# Single substitutions in a minibinder against a DUF2059 domain protein

The starting design was a helical minibinder of 63 residues, set mainly by its second helix against a largely helical surface of a DUF2059 domain-containing protein from Sessilibacter corallicola.

Target sequence: MLKAITSIAATLISLNALAQQPSEASIESLFEVMNSKQLVEDSLVKIDATLQSSLNRSLKGKPATAYQIGIVKQAKDDISALIHNRLSWQNMKPVFIQSYQKTFSQDEINGILEFYQTDAGKALLNKLPTAINTSVELMESQLKDMSPEIDKIRQAAIDKMKGVNANPDLEVGKGINNEKARPPHH

Starting binder sequence: LSEALREAAERIEKMTREFEREALEEVENSEEGLSDDTKWVAKVVIDMIVSAGLMIAKIVRDS

Backbone model:
Amino acid sequence: MLKAITSIAATLISLNALAQQPSEASIESLFEVMNSKQLVEDSLVKIDATLQSSLNRSLKGKPATAYQIGIVKQAKDDISALIHNRLSWQNMKPVFIQSYQKTFSQDEINGILEFYQTDAGKALLNKLPTAINTSVELMESQLKDMSPEIDKIRQAAIDKMKGVNANPDLEVGKGINNEKARPPHH
Amino acid sequence: LSEALREAAERIEKMTREFEREALEEVENSEEGLSDDTKWVAKVVIDMIVSAGLMIAKIVRDS
């Protein structure tokens, strides 16, 4: 009896999981709400910038001829065109739909779509990128401002070591007897 | 989803580094055929492809 009940329950759970594969239309609605097309297009712009930056670094390392520059610029354009064609939204959307169908149930997609209709969901979609950028900018400013203070701490430690090496009695006063003089590291 | 994207990014990085290794080996082991200037051009193209592959992996990881 227990084995039969367990087997039936496992079968029913498996059938329900398969029946909840999300529709293509519901995933397309999710992509529209998330602005996924624009994210793909912005990513292609980043890839072009990366190709140009790589080319610029290579050219700074060598006095190349106009002929050599022409060849590598054409290669950059060919690589860019290939990437823009193969990784276009038109070609990638079906791939993303298939991935989401393997990853999410229909109920999960419906719940995500419902969340994005709330004021909190809309605020998250529209404002999170700005909050992240602002947080990164503020963190970078804090790190820049900390650099002089870190240098002071480092220099103070160096100065204390120089004082100890010049007068071993200071180590005895602190309970540490430094019997080895160390050369300064500069 | 986040774990799956990290694993996918790692696979793309691995594929990109394997391409780099194999492509550079072909440039260096090409018998008598490649001048220093031709090797430089080939390496520039390889570096652009590798840089693009690593950027794609980063974009996937940051999704």

At one end of the interface, binder D37 formed a salt bridge with target K62 and a hydrogen bond with target Q68, while binder W40 lay against target L59, K62 and A64. Binder V41, V44, M48 and I49 covered the mostly nonpolar middle, which included target L55, V72, A75 and I79. At the other end, binder M55, I56 and I59 gathered around target I47. Outside this helix, binder L1 touched target F104.

All structures and changes in binding were computed, and none was checked by experiment. Each step made one substitution in the binder and was compared with the parent, the best design up to that point.

## Step 1: M to L at position 48

The variant with M to L at position 48 was predicted to bind about as well as the parent. Binder M48 had rested on target L55, A75, K76 and I79, and leucine exchanged A75 for target L51 while keeping the rest. Elsewhere, binder S51 gained a hydrogen bond to target S54, and binder D37 lost its salt bridge. A branched hydrophobic side chain seemed an adequate replacement for the flexible methionine, but the parent was retained.

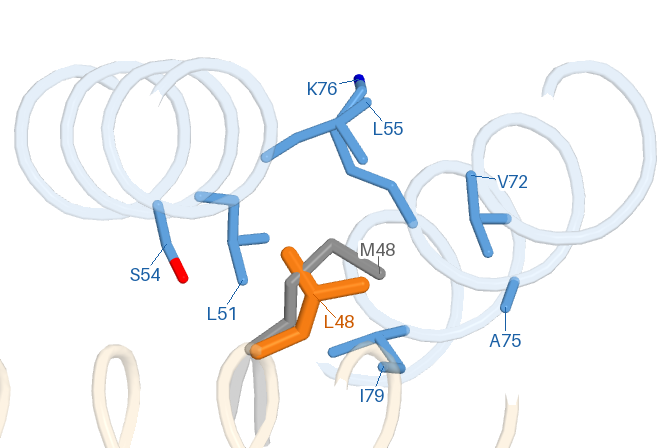
M to L at position 48, with the old side chain in gray, the new one in orange and target residues, including L51, L55, A75 and I79, in blue. The close-ups each come from a single predicted structure, whose polar contacts are dashed; a bond that most other predictions lack is treated as absent in the text.

## Step 2: M to F at position 48

M to F at position 48 was modeled next and appeared to leave binding essentially unaffected. The ring kept the methionine's partners and also reached target L51, S54 and V72. The binder shifted, bringing its D47 into a salt bridge and its S51 into a hydrogen bond with target R57, and its M55 against target K46. The site apparently accommodated a larger hydrophobic group, yet the broader contact brought no predicted advantage, and methionine stayed.

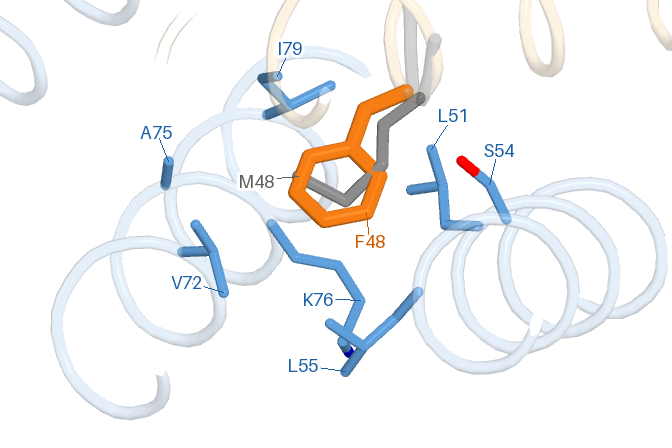
M to F at position 48 among target L51, L55, V72, A75 and I79, with the old binder laid onto the new pose.

## Step 3: L to N at position 5

Changing L to N at position 5 improved predicted binding. This position lay in the binder's first helix, and neither residue made steady contact with the target. The contacts therefore did not explain the gain, which may have come indirectly through the binder's own structure. The variant became the parent.

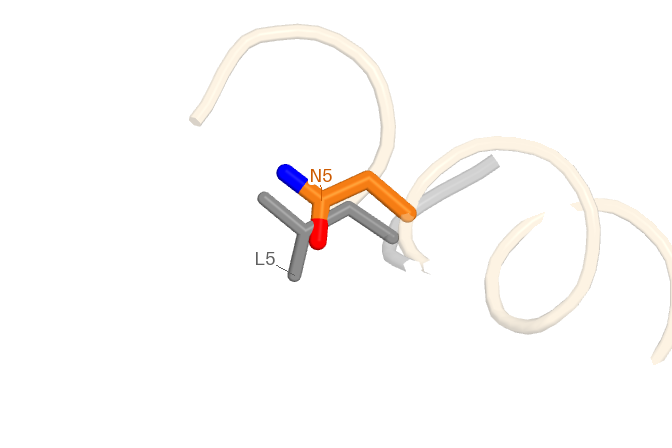
L to N at position 5, with no target residue close enough to be drawn.

## Step 4: A to R at position 52

A to R at position 52 appeared highly detrimental to predicted binding. Binder A52 had only grazed target I47, T50, L51 and I83, and the arginine variant could not be placed on the target with confidence. A long, charged side chain probably found neither room nor a polar partner in this mostly hydrophobic spot. The substitution was discarded.

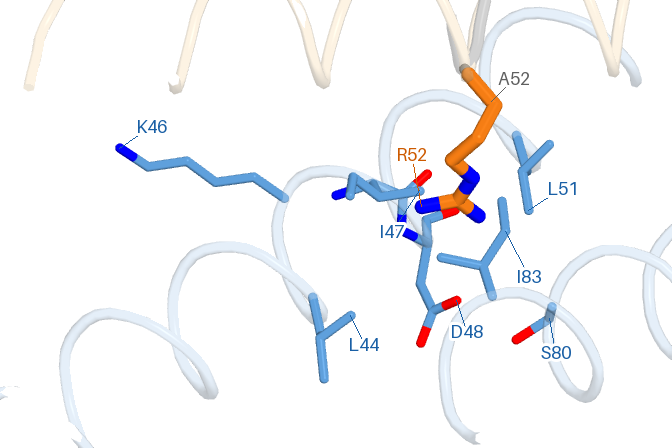
A to R at position 52 near target I47, L51 and I83, with the variant laid onto the earlier design's pose.

## Step 5: M to L at position 48, with N5 present

For M to L at position 48, now made in the parent carrying N5, the computed verdict was neutral. Leucine again traded target A75 for L51, and binder S51 again gained a hydrogen bond to target S54. This time the salt bridge from binder D37 survived, so its earlier loss was not a necessary consequence of leucine. The parent was unchanged.

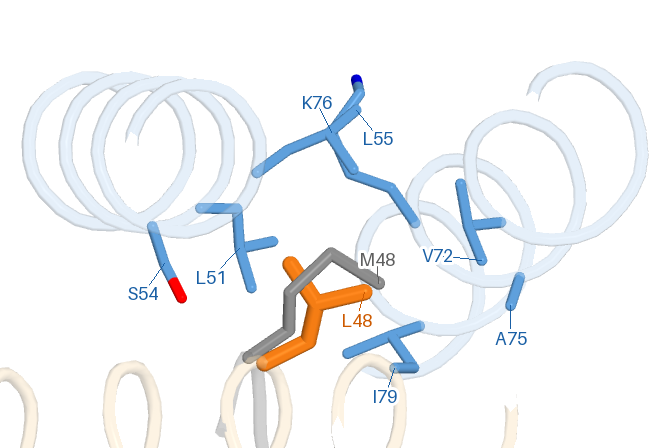
M to L at position 48 beside target L51, L55, K76 and I79.

## Step 6: I to F at position 49

The variant with I to F at position 49 behaved as a poorer binder in the prediction. Binder I49 had sat firmly against target I79, whereas phenylalanine made only glancing contact with it. The flat ring, although larger, probably matched this aliphatic partner less well. Isoleucine was kept.

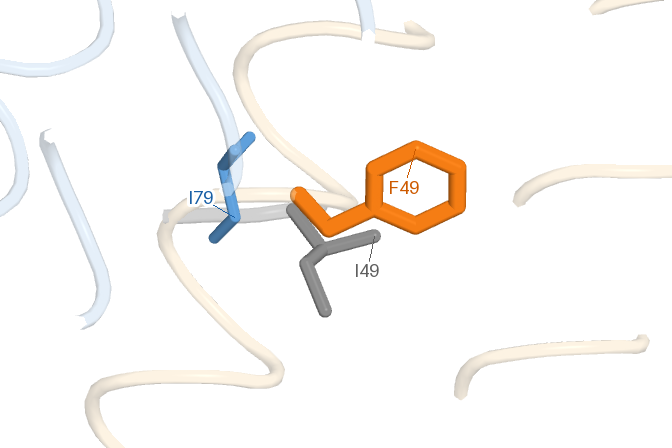
I to F at position 49 next to target I79.

## Step 7: M to L at position 55

When M to L at position 55 was modeled, it appeared to impair binding. Leucine preserved the contacts of binder M55 with target I47 and T50 and added target K46, so no lost partner accounted for the decline. The unbranched methionine may simply have followed this surface more closely, and it remained in the parent.

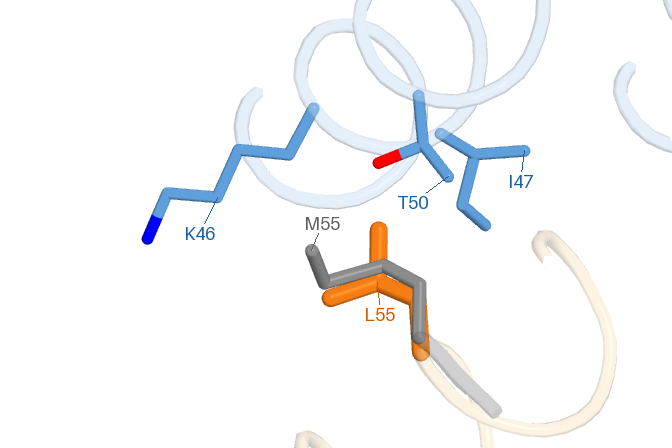
M to L at position 55 against target K46, I47 and T50.

## Step 8: V to F at position 41

Changing V to F at position 41 greatly worsened predicted binding. Binder V41 had leaned on target V72, and phenylalanine touched both V72 and I71. However, the binder moved, and its W40 came away from target A64. The ring was probably too bulky to fit without disturbing its neighbors, and it was not carried forward.

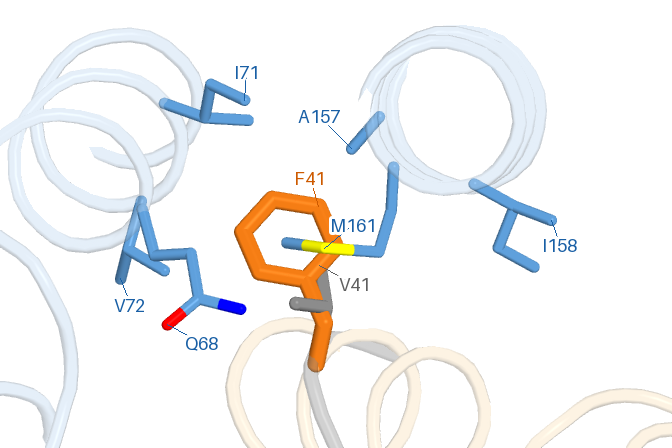
V to F at position 41 near target Q68, I71 and V72, with the old binder laid onto the new pose.

## Step 9: D to Q at position 37

D to Q at position 37 appeared unfavorable for predicted binding. Glutamine kept the hydrogen bond to target Q68 and also lay against that residue, but as a neutral amide it could not form the salt bridge with target K62. The missing negative charge was a plausible cause, and aspartate was retained.

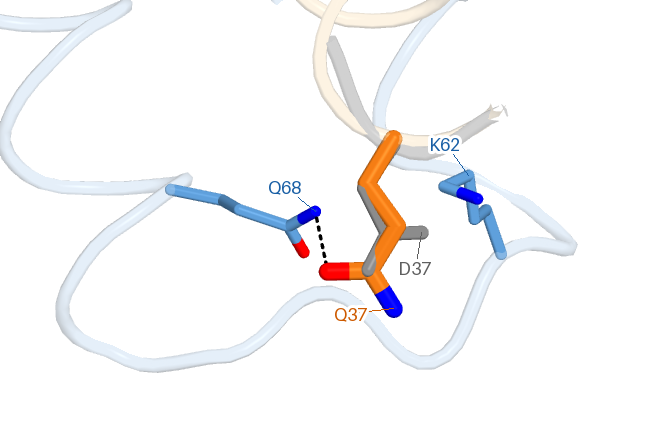
D to Q at position 37 with target K62 and Q68.

## Step 10: D to N at position 47

For D to N at position 47, the computed verdict was little change in binding. Binder D47 had only brushed target S54 and S58, and N47 made a backbone hydrogen bond with S54, suggesting that this lightly engaged position did not need a charge. The salt bridge between binder D37 and target K62 also disappeared, so, as in step 1, its absence did not always mean a poorer prediction. The parent stood.

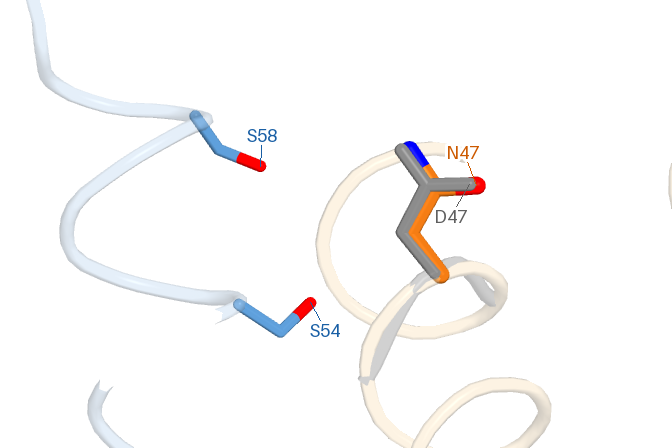
D to N at position 47 beside target S54 and S58.

## Step 11: T to D at position 38

The variant with T to D at position 38 was predicted to be an improved binder. Neither residue touched the target steadily, and binder V41 lost its contact with target V72, so the contacts offered no explanation. An aspartate near the start of a helix can stabilize it, which may have helped the binder's second helix here. This variant, carrying N5 and D38, became the parent.

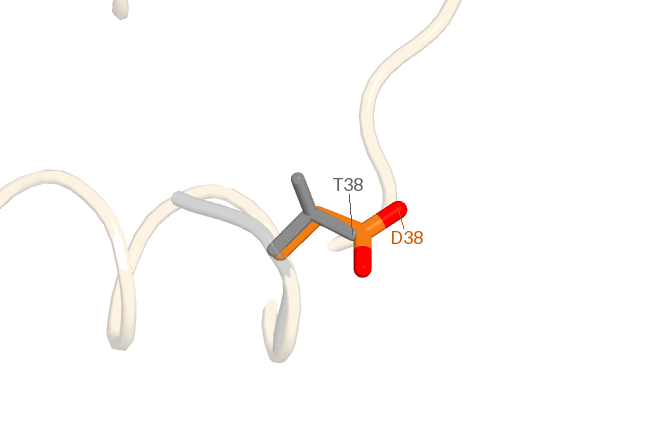
T to D at position 38, where no target residue is near enough to be shown.

## Step 12: A to P at position 52

Modeled in that parent, A to P at position 52 appeared to impair binding severely. The light contacts of binder A52 with target I47, T50, L51 and I83 gave way to a complex with no reliable arrangement. Proline lacks a backbone amide hydrogen and may have distorted the binding helix. Together with the arginine result, this suggested a need for a small residue suited to a helix, and alanine stayed.

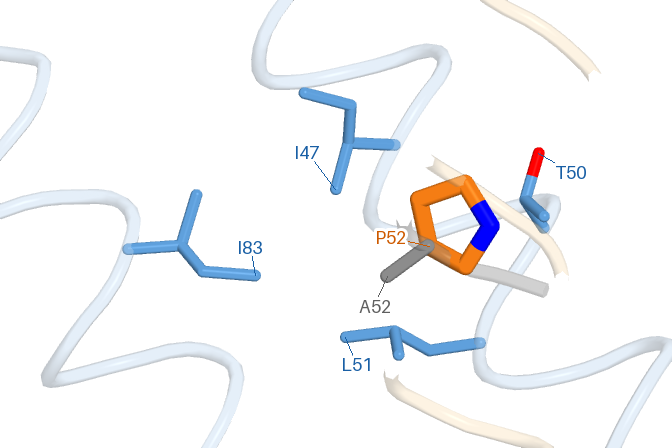
A to P at position 52 facing target I47, T50, L51 and I83.

## Step 13: W to E at position 40

Changing W to E at position 40 made predicted binding much worse. Binder W40 had spread across target L59, K62 and A64, whereas glutamate hardly reached K62 despite its opposite charge. Binder D37 lost both its salt bridge and its hydrogen bond. Binder M48 left target A75 for V72 and gained a backbone hydrogen bond with target S54, and binder V41 met target Q68. The broad indole ring seemed to anchor this end of the helix, and it was kept.

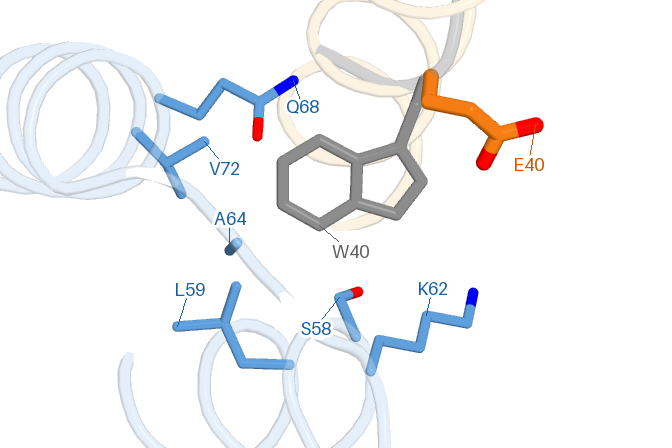
W to E at position 40 near target L59, K62 and A64.

## Step 14: I to A at position 59

I to A at position 59 appeared strongly detrimental to predicted binding. Binder I59 had covered target S43 and I47, but alanine held no steady contact. Binder M48 also lost target L55, while binder W40 picked up target S58 and binder M55 picked up target K46. A methyl group was probably too short to secure this end of the interface, and isoleucine was retained.

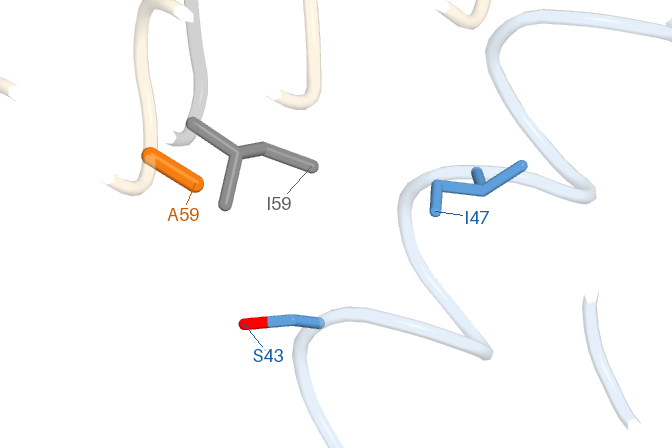
I to A at position 59 opposite target S43 and I47.

## Step 15: D to T at position 37

For D to T at position 37, the computed verdict was weaker binding. Threonine rested against target Q68 but made neither the hydrogen bond to it nor the salt bridge to target K62. Binder M48 gained a backbone hydrogen bond with target S54. Both neutral replacements at position 37 thus fared worse, consistent with a preference for negative charge, and aspartate stayed.

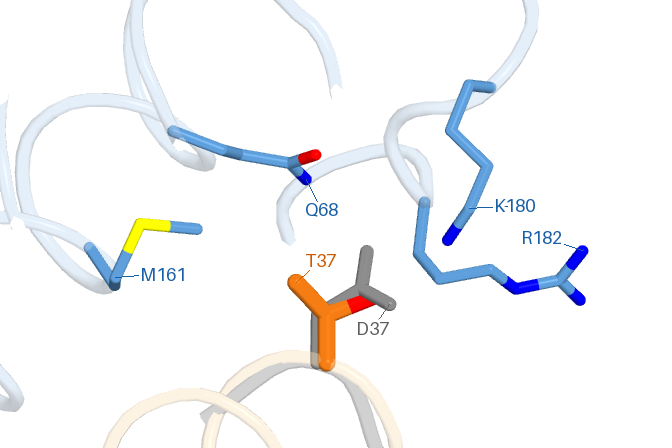
D to T at position 37 near target Q68, with the old binder laid onto the new pose.

## Step 16: I to Y at position 56

The variant with I to Y at position 56 was predicted to be a weaker binder. Binder I56 had packed against target I47, and tyrosine left that partner for target L87. The longer aromatic side chain apparently gained less there than it gave up at I47, and it was not adopted.

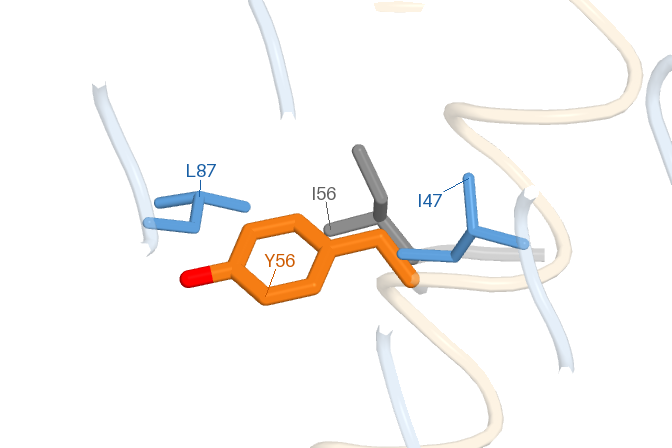
I to Y at position 56 with target I47 and L87.

## The resulting design and the target's preferences

The best design came from step 11 and combined L to N at position 5 with T to D at position 38.

Final binder sequence: LSEANREAAERIEKMTREFEREALEEVENSEEGLSDDDKWVAKVVIDMIVSAGLMIAKIVRDS

It was predicted to bind far better than the starting design, with a confidently modeled interface, although neither substituted residue steadily touched the target. The original contacts persisted, apart from those of binder L1 and V41.

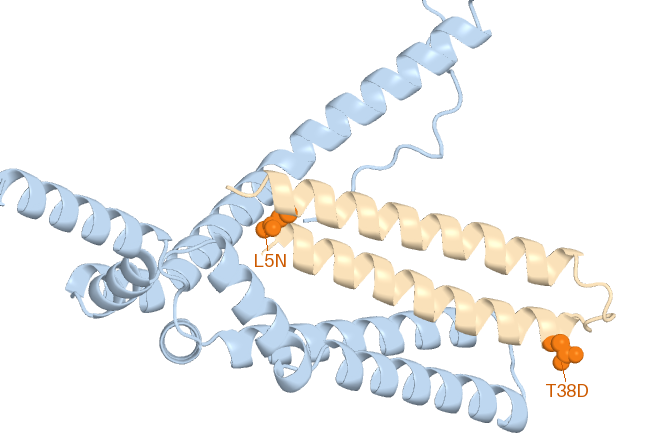
The whole final complex, with the target in pale blue, the binder in pale orange and the side chains that differ from the start as orange spheres.

The predictions favored a helix with a hydrophobic face held at both ends. At one end, they preferred tryptophan at binder position 40 over target L59, K62 and A64, and aspartate at 37 toward target K62 and Q68. At the other, they preferred methionine at 55 and isoleucine at 56 and 59 around target I47. In between, binder I49 suited target I79, and binder position 48 accepted methionine, leucine or phenylalanine against target L55 and I79. Binder V44 lay on target S58 and V72 but was never varied.

Binder position 52 fared best as alanine, and position 47 tolerated either aspartate or asparagine. The predictions argued against aromatic rings at 41, 49 and 56, arginine or proline at 52, leucine at 55, neutral replacements at 37, and giving up the large hydrophobic side chains at 40 and 59.